Researcher: How does a binder grip a surface where hydrophobic patches lie among charged side chains? Covering the patches sheds water, but any charge buried along the way needs a partner. The target is an MmcQ/YjbR family DNA-binding protein from Agromyces, and the binder is a nanobody, each numbered sequentially along the chain shown.

Target: MAVIDDVQALGAELERSYHATVRGRLKFRVGQMVYVAFSLDQRVMGFAFPKEERAALVAGNPRKFQMPSDSDLRFNWVHADLVALEPAEARELVVDAWRMVVPAKISRAYDLAHPAGPQ

Starting nanobody: EVQLLESGGGEVQPGGSLRLSCAASGFTLSVYMNSWYRQAPGKQREWVSTILFSGSTYYAESVKGRFTISRDNAKNTLYLQMSSLRAEDTAVYYCAAYKAGGDLDNLMSYWGQGTLVTVKP

Computed backbone of the complex, before any changes:
Amino acid sequence: MAVIDDVQALGAELERSYHATVRGRLKFRVGQMVYVAFSLDQRVMGFAFPKEERAALVAGNPRKFQMPSDSDLRFNWVHADLVALEPAEARELVVDAWRMVVPAKISRAYDLAHPAGPQ
Amino acid sequence: EVQLLESGGGEVQPGGSLRLSCAASGFTLSVYMNSWYRQAPGKQREWVSTILFSGSTYYAESVKGRFTISRDNAKNTLYLQMSSLRAEDTAVYYCAAYKAGGDLDNLMSYWGQGTLVTVKP
């Protein structure tokens, strides 16, 4: 099962990515875009995901994924319960969310340097 | 231009297996999230499986343990290996890819034309 420590370093190590804390909640950002955010108790990870596919993802995998709050329904965003994820799975979700917020040139450079995926 | 082309459909007996392919041209699949969907006659299109940009996979409950999504990056091709097929798996199967462009507000999806799978008694 995953915990925030399994993904926290990625939020600072991925190109253009940095940590921010807003009202006690850790977020990973590129520029002004938040692509990962954690609940105050650090059990839920919100992450960038196509809103057109998120209901199907949640319906097929309800142990792992949840719909976002009503205020976040307008965004490309979904929630995961970290304890339901494997650590490598959680890291892959973070990197995929990051790919959505950086130019393709940057994400391709990452893929060339990490052919086996995130460590 | 971006194209997705499904193949590998056909008729199969219950309990049988098929492998569907989706060949992409005009872009690289591995930098996109890729999905399979299906649509039975008279029904709405339903999600089957997704492979994320990094390779993590997710499945609809109705296909877990029977279907496997995979991607061959060298061939720029998405696959759906189907086994233990049932009558309710009869549908046109579509592949889809999202294009991420560095802006969460501007995601685009691309769809193939579909390949028919028929499970017969």
């Amino acid at each position: 099962m995953a915990v925030i420590d399994d993904v926290q370093a990625l939020g600072a190590e991925l190109e253009r990515s940095y940590h921010a804390t807003v009202r006690g909640r850790l977020k990973f950002r590129v520029g002004q875009m938040v692509y990962v955010a954690f609940s105050l108790d650090q059990r839920v990870m919100g992450f960038a995901f196509p809103k057109e596919e998120r209901a199907a993802l949640v319906a097929g995998n309800p142990r792992k994924f949840q719909m976002p709050s009503d205020s976040d329904l307008r965004f490309n965003w979904v929630h995961a319960d970290l304890v339901a994820l494997e650590p490598a799975e959680a890291r892959e979700l973070v990197v995929d969310a990051w790919r959505m917020v950086v130019p393709a040139k940057i994400s391709r450079a990452y893929d060339l340097a990490h052919p086996a995926g995130p460590q | 231009e971006v194209q997705l082309l499904e193949s590998g459909g056909g008729e199969v007996q219950p309990g049988g297996s098929l492998r569907l392919s989706c060949a992409a041209s005009g872009f690289t699949l591995s930098v996109y999230m890729n999905s399979w969907y299906r649509q039975a006659p008279g029904k709405q299109r339903e999600w089957v499986s997704t492979i994320l940009f990094s390779g993590s996979t997710y499945y609809a409950e109705s296909v877990k343990g029977r279907f496997t999504i995979s991607r061959d990056n060298a061939k720029n091709t998405l696959y759906l290996q189907m086994s233990s097929l049932r009558a309710e798996d009869t549908a046109v199967y579509y592949c889809a890819a999202y294009k991420a462009g560095g802006d969460l507000d501007n995601l685009m999806s691309y769809w193939g034309q579909g390949t028919l799978v028929t499970v017969k008694p």

Modeller: The structures and binding outcomes here are all computational estimates, and none has been measured.

Researcher: What happens with Phe53Arg and Tyr58Met together, in CDR2?

Modeller: Predicted affinity is lower, so the start remains the working design. Binder Phe53 lies against target Asp96 and Arg99, while Tyr58 covers target Leu57 and Phe65 and hydrogen-bonds to Glu89. The variant has no reliable modelled pose, and neither mutation can be blamed alone.

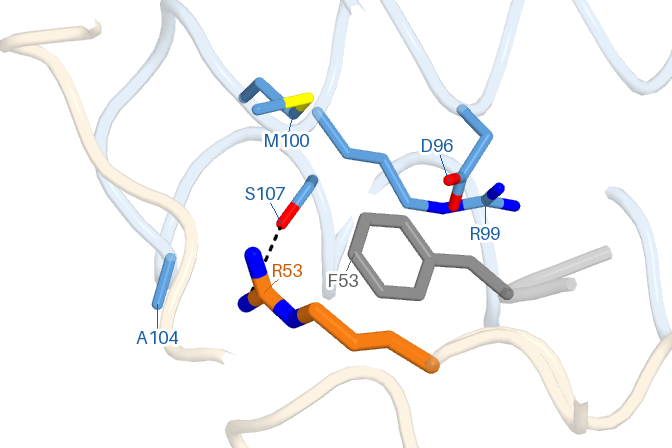
Phe53Arg near target Asp96 and Arg99, with the old side chain gray, the new one orange and target residues blue. Throughout, dashed lines are the polar contacts of just the one model drawn; some don't hold up in repeat predictions, and the text doesn't count them.

Researcher: And Met33Gly, in CDR1?

Modeller: It is expected to hurt and is dropped. Binder Met33 rests on target Phe49 and Pro50. The variant's placement is uncertain, but removing the side chain presumably leaves that hydrophobic patch uncovered.

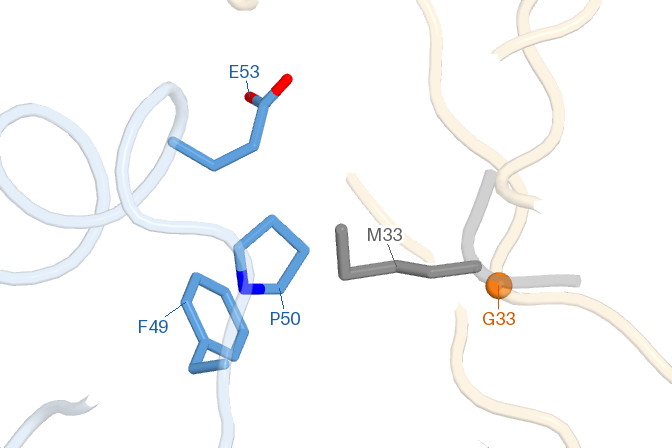
Met33Gly beside target Phe49, Pro50 and Glu53.

Researcher: What about Ser56Thr, in CDR2?

Modeller: It is computed to be favorable and enters the working design. Threonine keeps the side-chain hydrogen bond to target Glu92, although the backbone bond goes. Binder Phe53 also trades packing against target Asp96 for Asp111. These contacts do not clearly explain the gain.

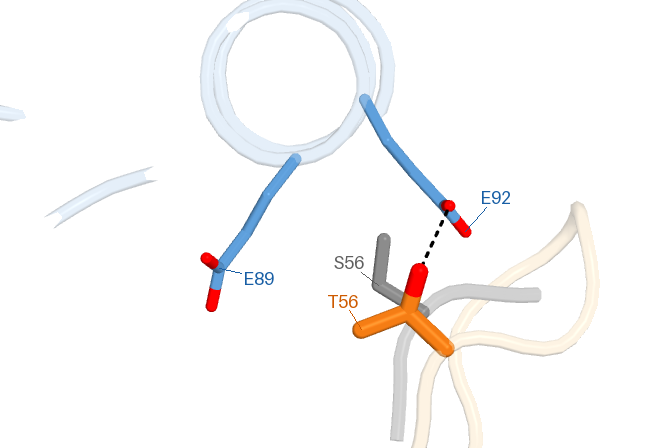
Ser56Thr with target Glu89 and Glu92.

Researcher: How does Asp105Ser fare, in CDR3?

Modeller: Predicted affinity is about the same, so aspartate stays. It only grazes target Phe75, and serine only brushes target Asn76, so little seems to be at stake in this pose.

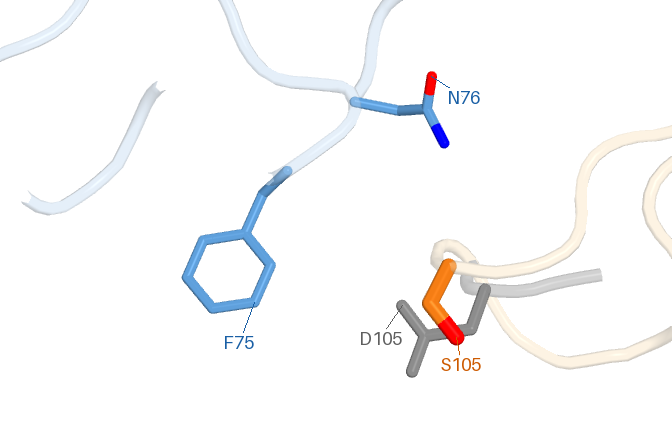
Asp105Ser near target Phe75 and Asn76.

Researcher: What of Phe53Tyr with Tyr58Glu?

Modeller: The pair is predicted to be severely damaging and is set aside. Binder Phe53 contacts target Arg99 and Asp111, and Tyr58 meets target Leu57, Phe65 and Glu89. No trustworthy pose emerges afterward, and this variant alone cannot separate the two effects.

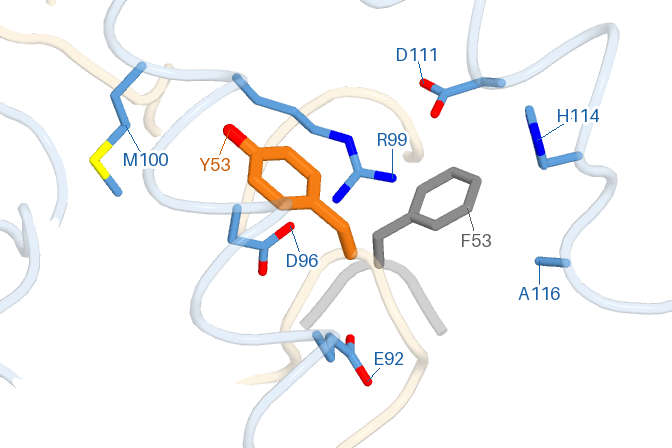
Phe53Tyr, laid onto the earlier design's pose, near target Asp96, Arg99 and Asp111.

Researcher: And Ser54His, also in CDR2?

Modeller: It is predicted to be tolerated, without benefit, so serine stays. Both residues lie against target Glu92. With histidine, the binder backbone at 54, 55 and 56 gains hydrogen bonds to that glutamate, perhaps merely replacing bonds to water.

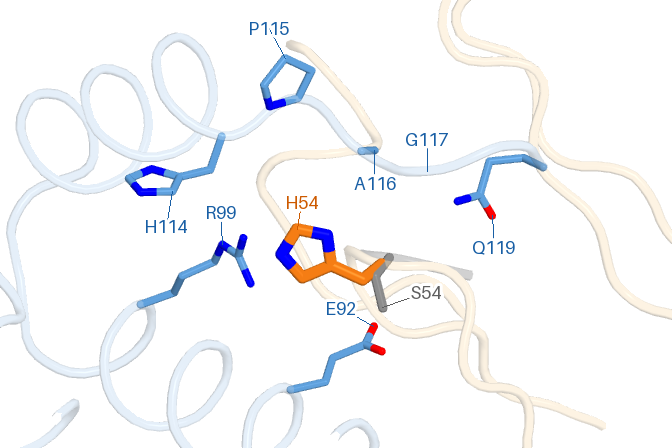
Ser54His with target Glu92, Arg99 and His114.

Researcher: What does Met33Tyr do?

Modeller: Predicted binding hardly changes, and methionine is retained. Tyrosine still covers target Phe49 and Pro50 and also reaches Asp96 and Met100, but binder Tyr98 loses its hydrogen bond to target Glu53. The gains and losses may cancel.

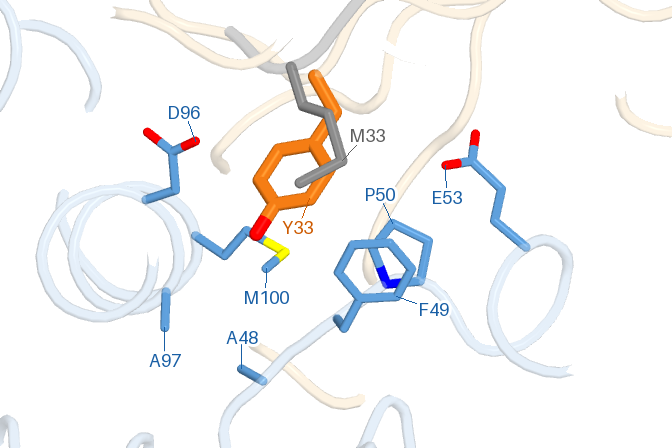
Met33Tyr among target Phe49, Pro50, Asp96 and Met100.

Researcher: And Met33Gln with Ser35Gly, both in CDR1?

Modeller: Together they are predicted to diminish binding, and neither is kept. Glutamine puts a polar amide where methionine meets target Phe49 and Pro50, and glycine removes the hydroxyl that bonds to target Glu53. Either could matter, and the new pose is too uncertain to say.

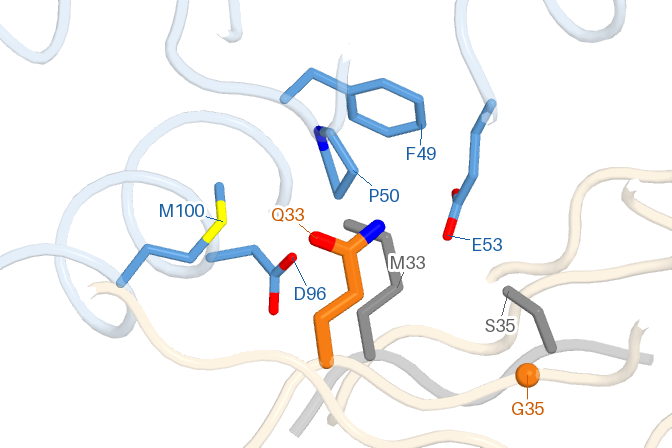
Met33Gln and Ser35Gly near target Phe49, Pro50 and Glu53.

Researcher: What about Tyr58Glu alone?

Modeller: Predicted affinity is far lower, so tyrosine stays. There is no dependable pose, but glutamate probably forfeits the ring's packing against target Leu57 and Phe65 while bringing negative charge toward Glu89. This mutation could by itself account for the earlier result with Phe53Tyr.

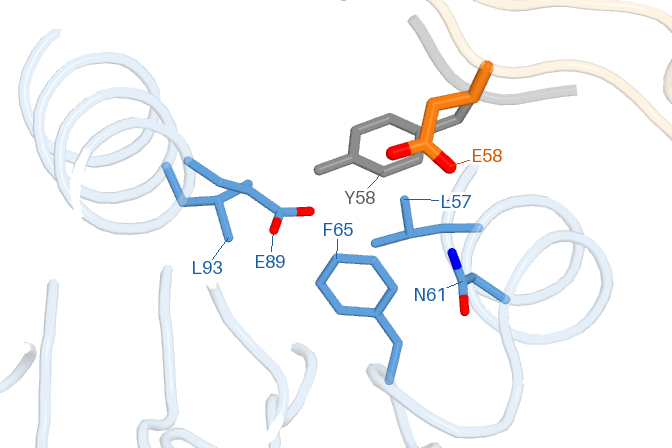
Tyr58Glu with target Leu57, Phe65 and Glu89.

Researcher: Suppose Thr56Ser is combined with Ala100Leu, in CDR3?

Modeller: The combination is computed to be neutral and is not adopted. Binder position 56 still bonds to target Glu92. Alanine touches only target Met100, whereas leucine adds target Met33, Asn76 and Val101, plus a backbone hydrogen bond to Met100. However, binder Leu104 loses target Val101, and binder Leu107 loses target Met100. The new leucine may just displace its neighbors, or the return to serine may mask a gain.

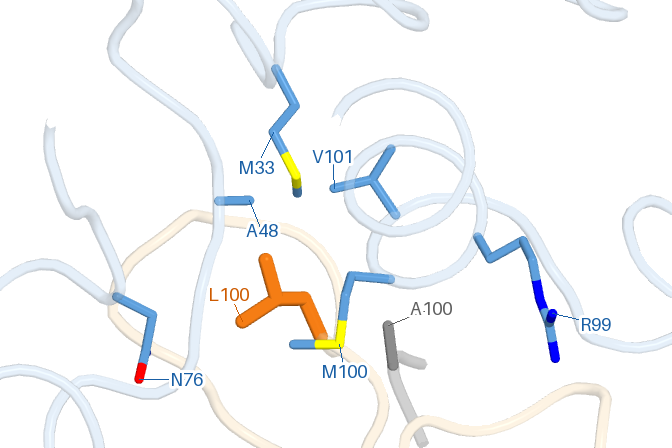
Ala100Leu among target Met33, Asn76, Met100 and Val101.

Researcher: How about Tyr98Lys, in CDR3?

Modeller: It is predicted to boost binding and joins the working design. Tyrosine lies against target Pro50 and Glu53, hydrogen-bonding to the latter. Lysine keeps the Pro50 contact and forms a salt bridge with target Glu52, while binder Trp47 picks up a bond to target Glu53. Some CDR3 packing is lost, but a carbon chain ending in a positive charge seems well suited to a proline beside acids.

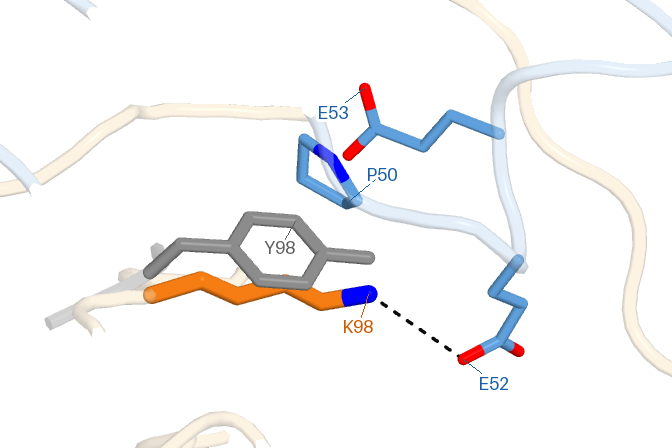
Tyr98Lys beside target Pro50, Glu52 and Glu53.

Researcher: And Tyr58Arg?

Modeller: It is computed to be strongly unfavorable and is discarded. Tyrosine here contacts target Leu57, Phe65 and Leu93 and bonds to Glu89. Arginine retains only Leu57, and binder Met33, Trp47 and Leu52 lose contacts too. Since both charges fare badly, the ring's fit probably matters more than charge pairing.

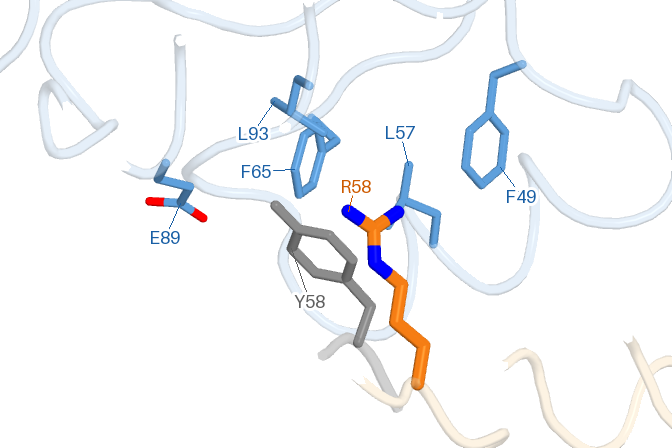
Tyr58Arg with target Leu57, Phe65, Glu89 and Leu93.

Researcher: What does Val31Asp do, in CDR1?

Modeller: Predicted affinity is higher, and the mutation is carried forward. Valine touches target Arg108, while aspartate touches both Arg108 and Ala104. Attraction to the arginine plausibly outweighs the nearby negative charge of target Asp111, some lost packing by binder Leu52 and the loss of binder Trp47's hydrogen bond.

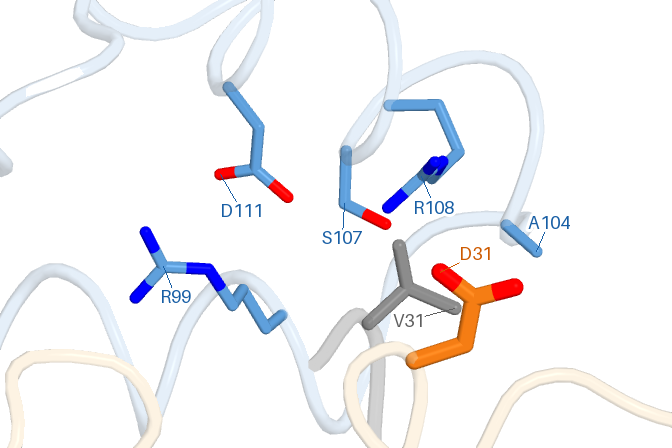
Val31Asp near target Ala104, Arg108 and Asp111.

Researcher: And Met108Phe, in CDR3?

Modeller: Computed binding is essentially unchanged, so methionine remains. Neither side chain makes lasting contact with the target, which likely explains why.

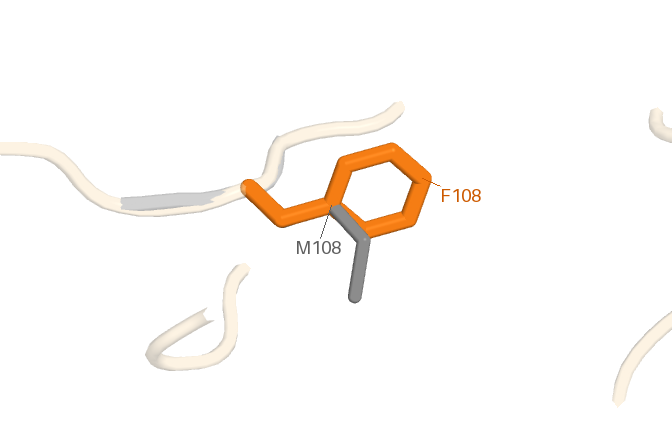
Met108Phe, with no target residue close enough to be drawn.

Researcher: What about Thr50Arg, in CDR2, together with Asp105Ser?

Modeller: The pair is predicted to be advantageous, and both enter the working design. Binder position 50 exchanges a hydrogen bond to target Glu53 for packing against Phe49 and a salt bridge with Asp96. Binder Asp105, which now has a salt bridge to target Arg74 and backbone bonds to Lys51 and Asn76, keeps only its contact with target Phe75 as serine. The earlier neutral result for Asp105Ser points toward the arginine, but the surroundings differ, so the credit remains uncertain.

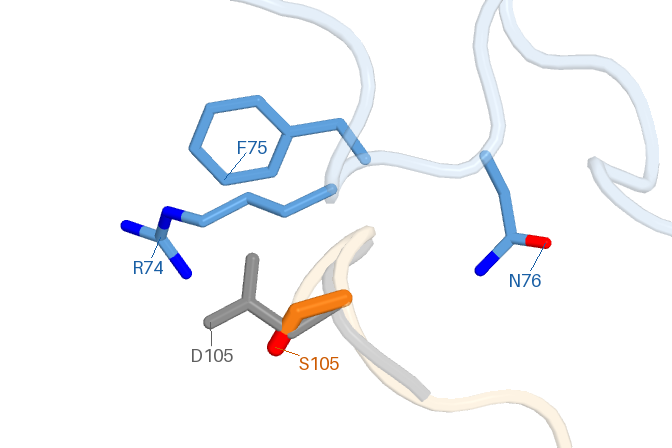
Asp105Ser beside target Arg74, Phe75 and Asn76.

Researcher: How does Leu104Pro fare, in CDR3?

Modeller: It is expected to hurt, so leucine stays. Leucine nestles against target Ala48 and Trp77 and pairs its backbone with that of Asn76. Proline shifts to target Met33 and Val101, keeping a bond to Asn76 but losing the backbone pairing, possibly because it has no amide hydrogen. Binder Arg45 also loses its salt bridge to target Glu52.

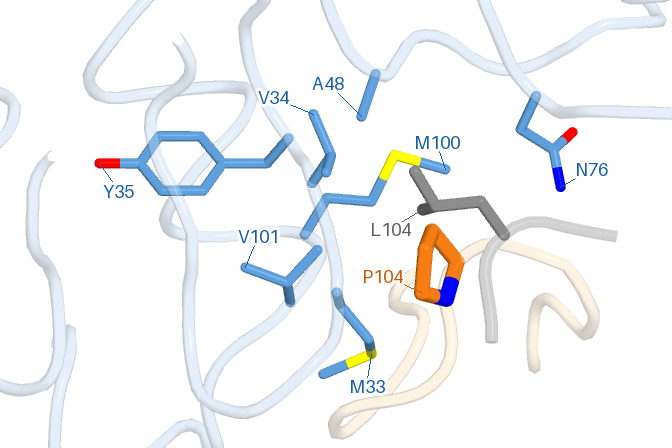
Leu104Pro among target Met33, Ala48, Asn76 and Val101.

Researcher: Which design ranks best overall?

Modeller: The one carrying Val31Asp, Thr50Arg, Ser56Thr, Tyr98Lys and Asp105Ser. Its predicted affinity is far higher than the start's, and its interface is modelled with confidence.

Final nanobody: EVQLLESGGGEVQPGGSLRLSCAASGFTLSDYMNSWYRQAPGKQREWVSRILFSGTTYYAESVKGRFTISRDNAKNTLYLQMSSLRAEDTAVYYCAAKKAGGDLSNLMSYWGQGTLVTVKP

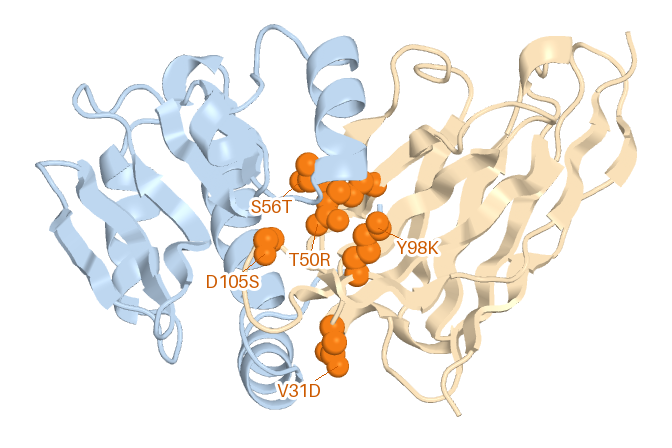
The whole final complex, with the target pale blue, the binder pale orange and side chains that differ from the start as orange spheres.

Researcher: So what does this target want from a binder?

Modeller: The predictions favor hydrophobic anchors surrounded by matched charges. The anchors are binder Tyr58 on target Leu57, Phe65 and Leu93, methionine or tyrosine at binder 33 over target Pro50, and binder Leu104 against target Ala48 and Trp77. In the final model, binder Lys98, Arg50 and Asp31 form salt bridges with target Glu52, Asp96 and Arg108, respectively. Hydroxyls serve other acids, with binder Ser35 and Tyr37 bonding to target Glu53, and binder Ser54 and Thr56 to target Glu92.

On the binder, the predictions argue most strongly against a charge at 58, and also against glycine at 33 and proline at 104. Larger side chains at 33, 54 or 108 bring no computed advantage, even where they add contacts.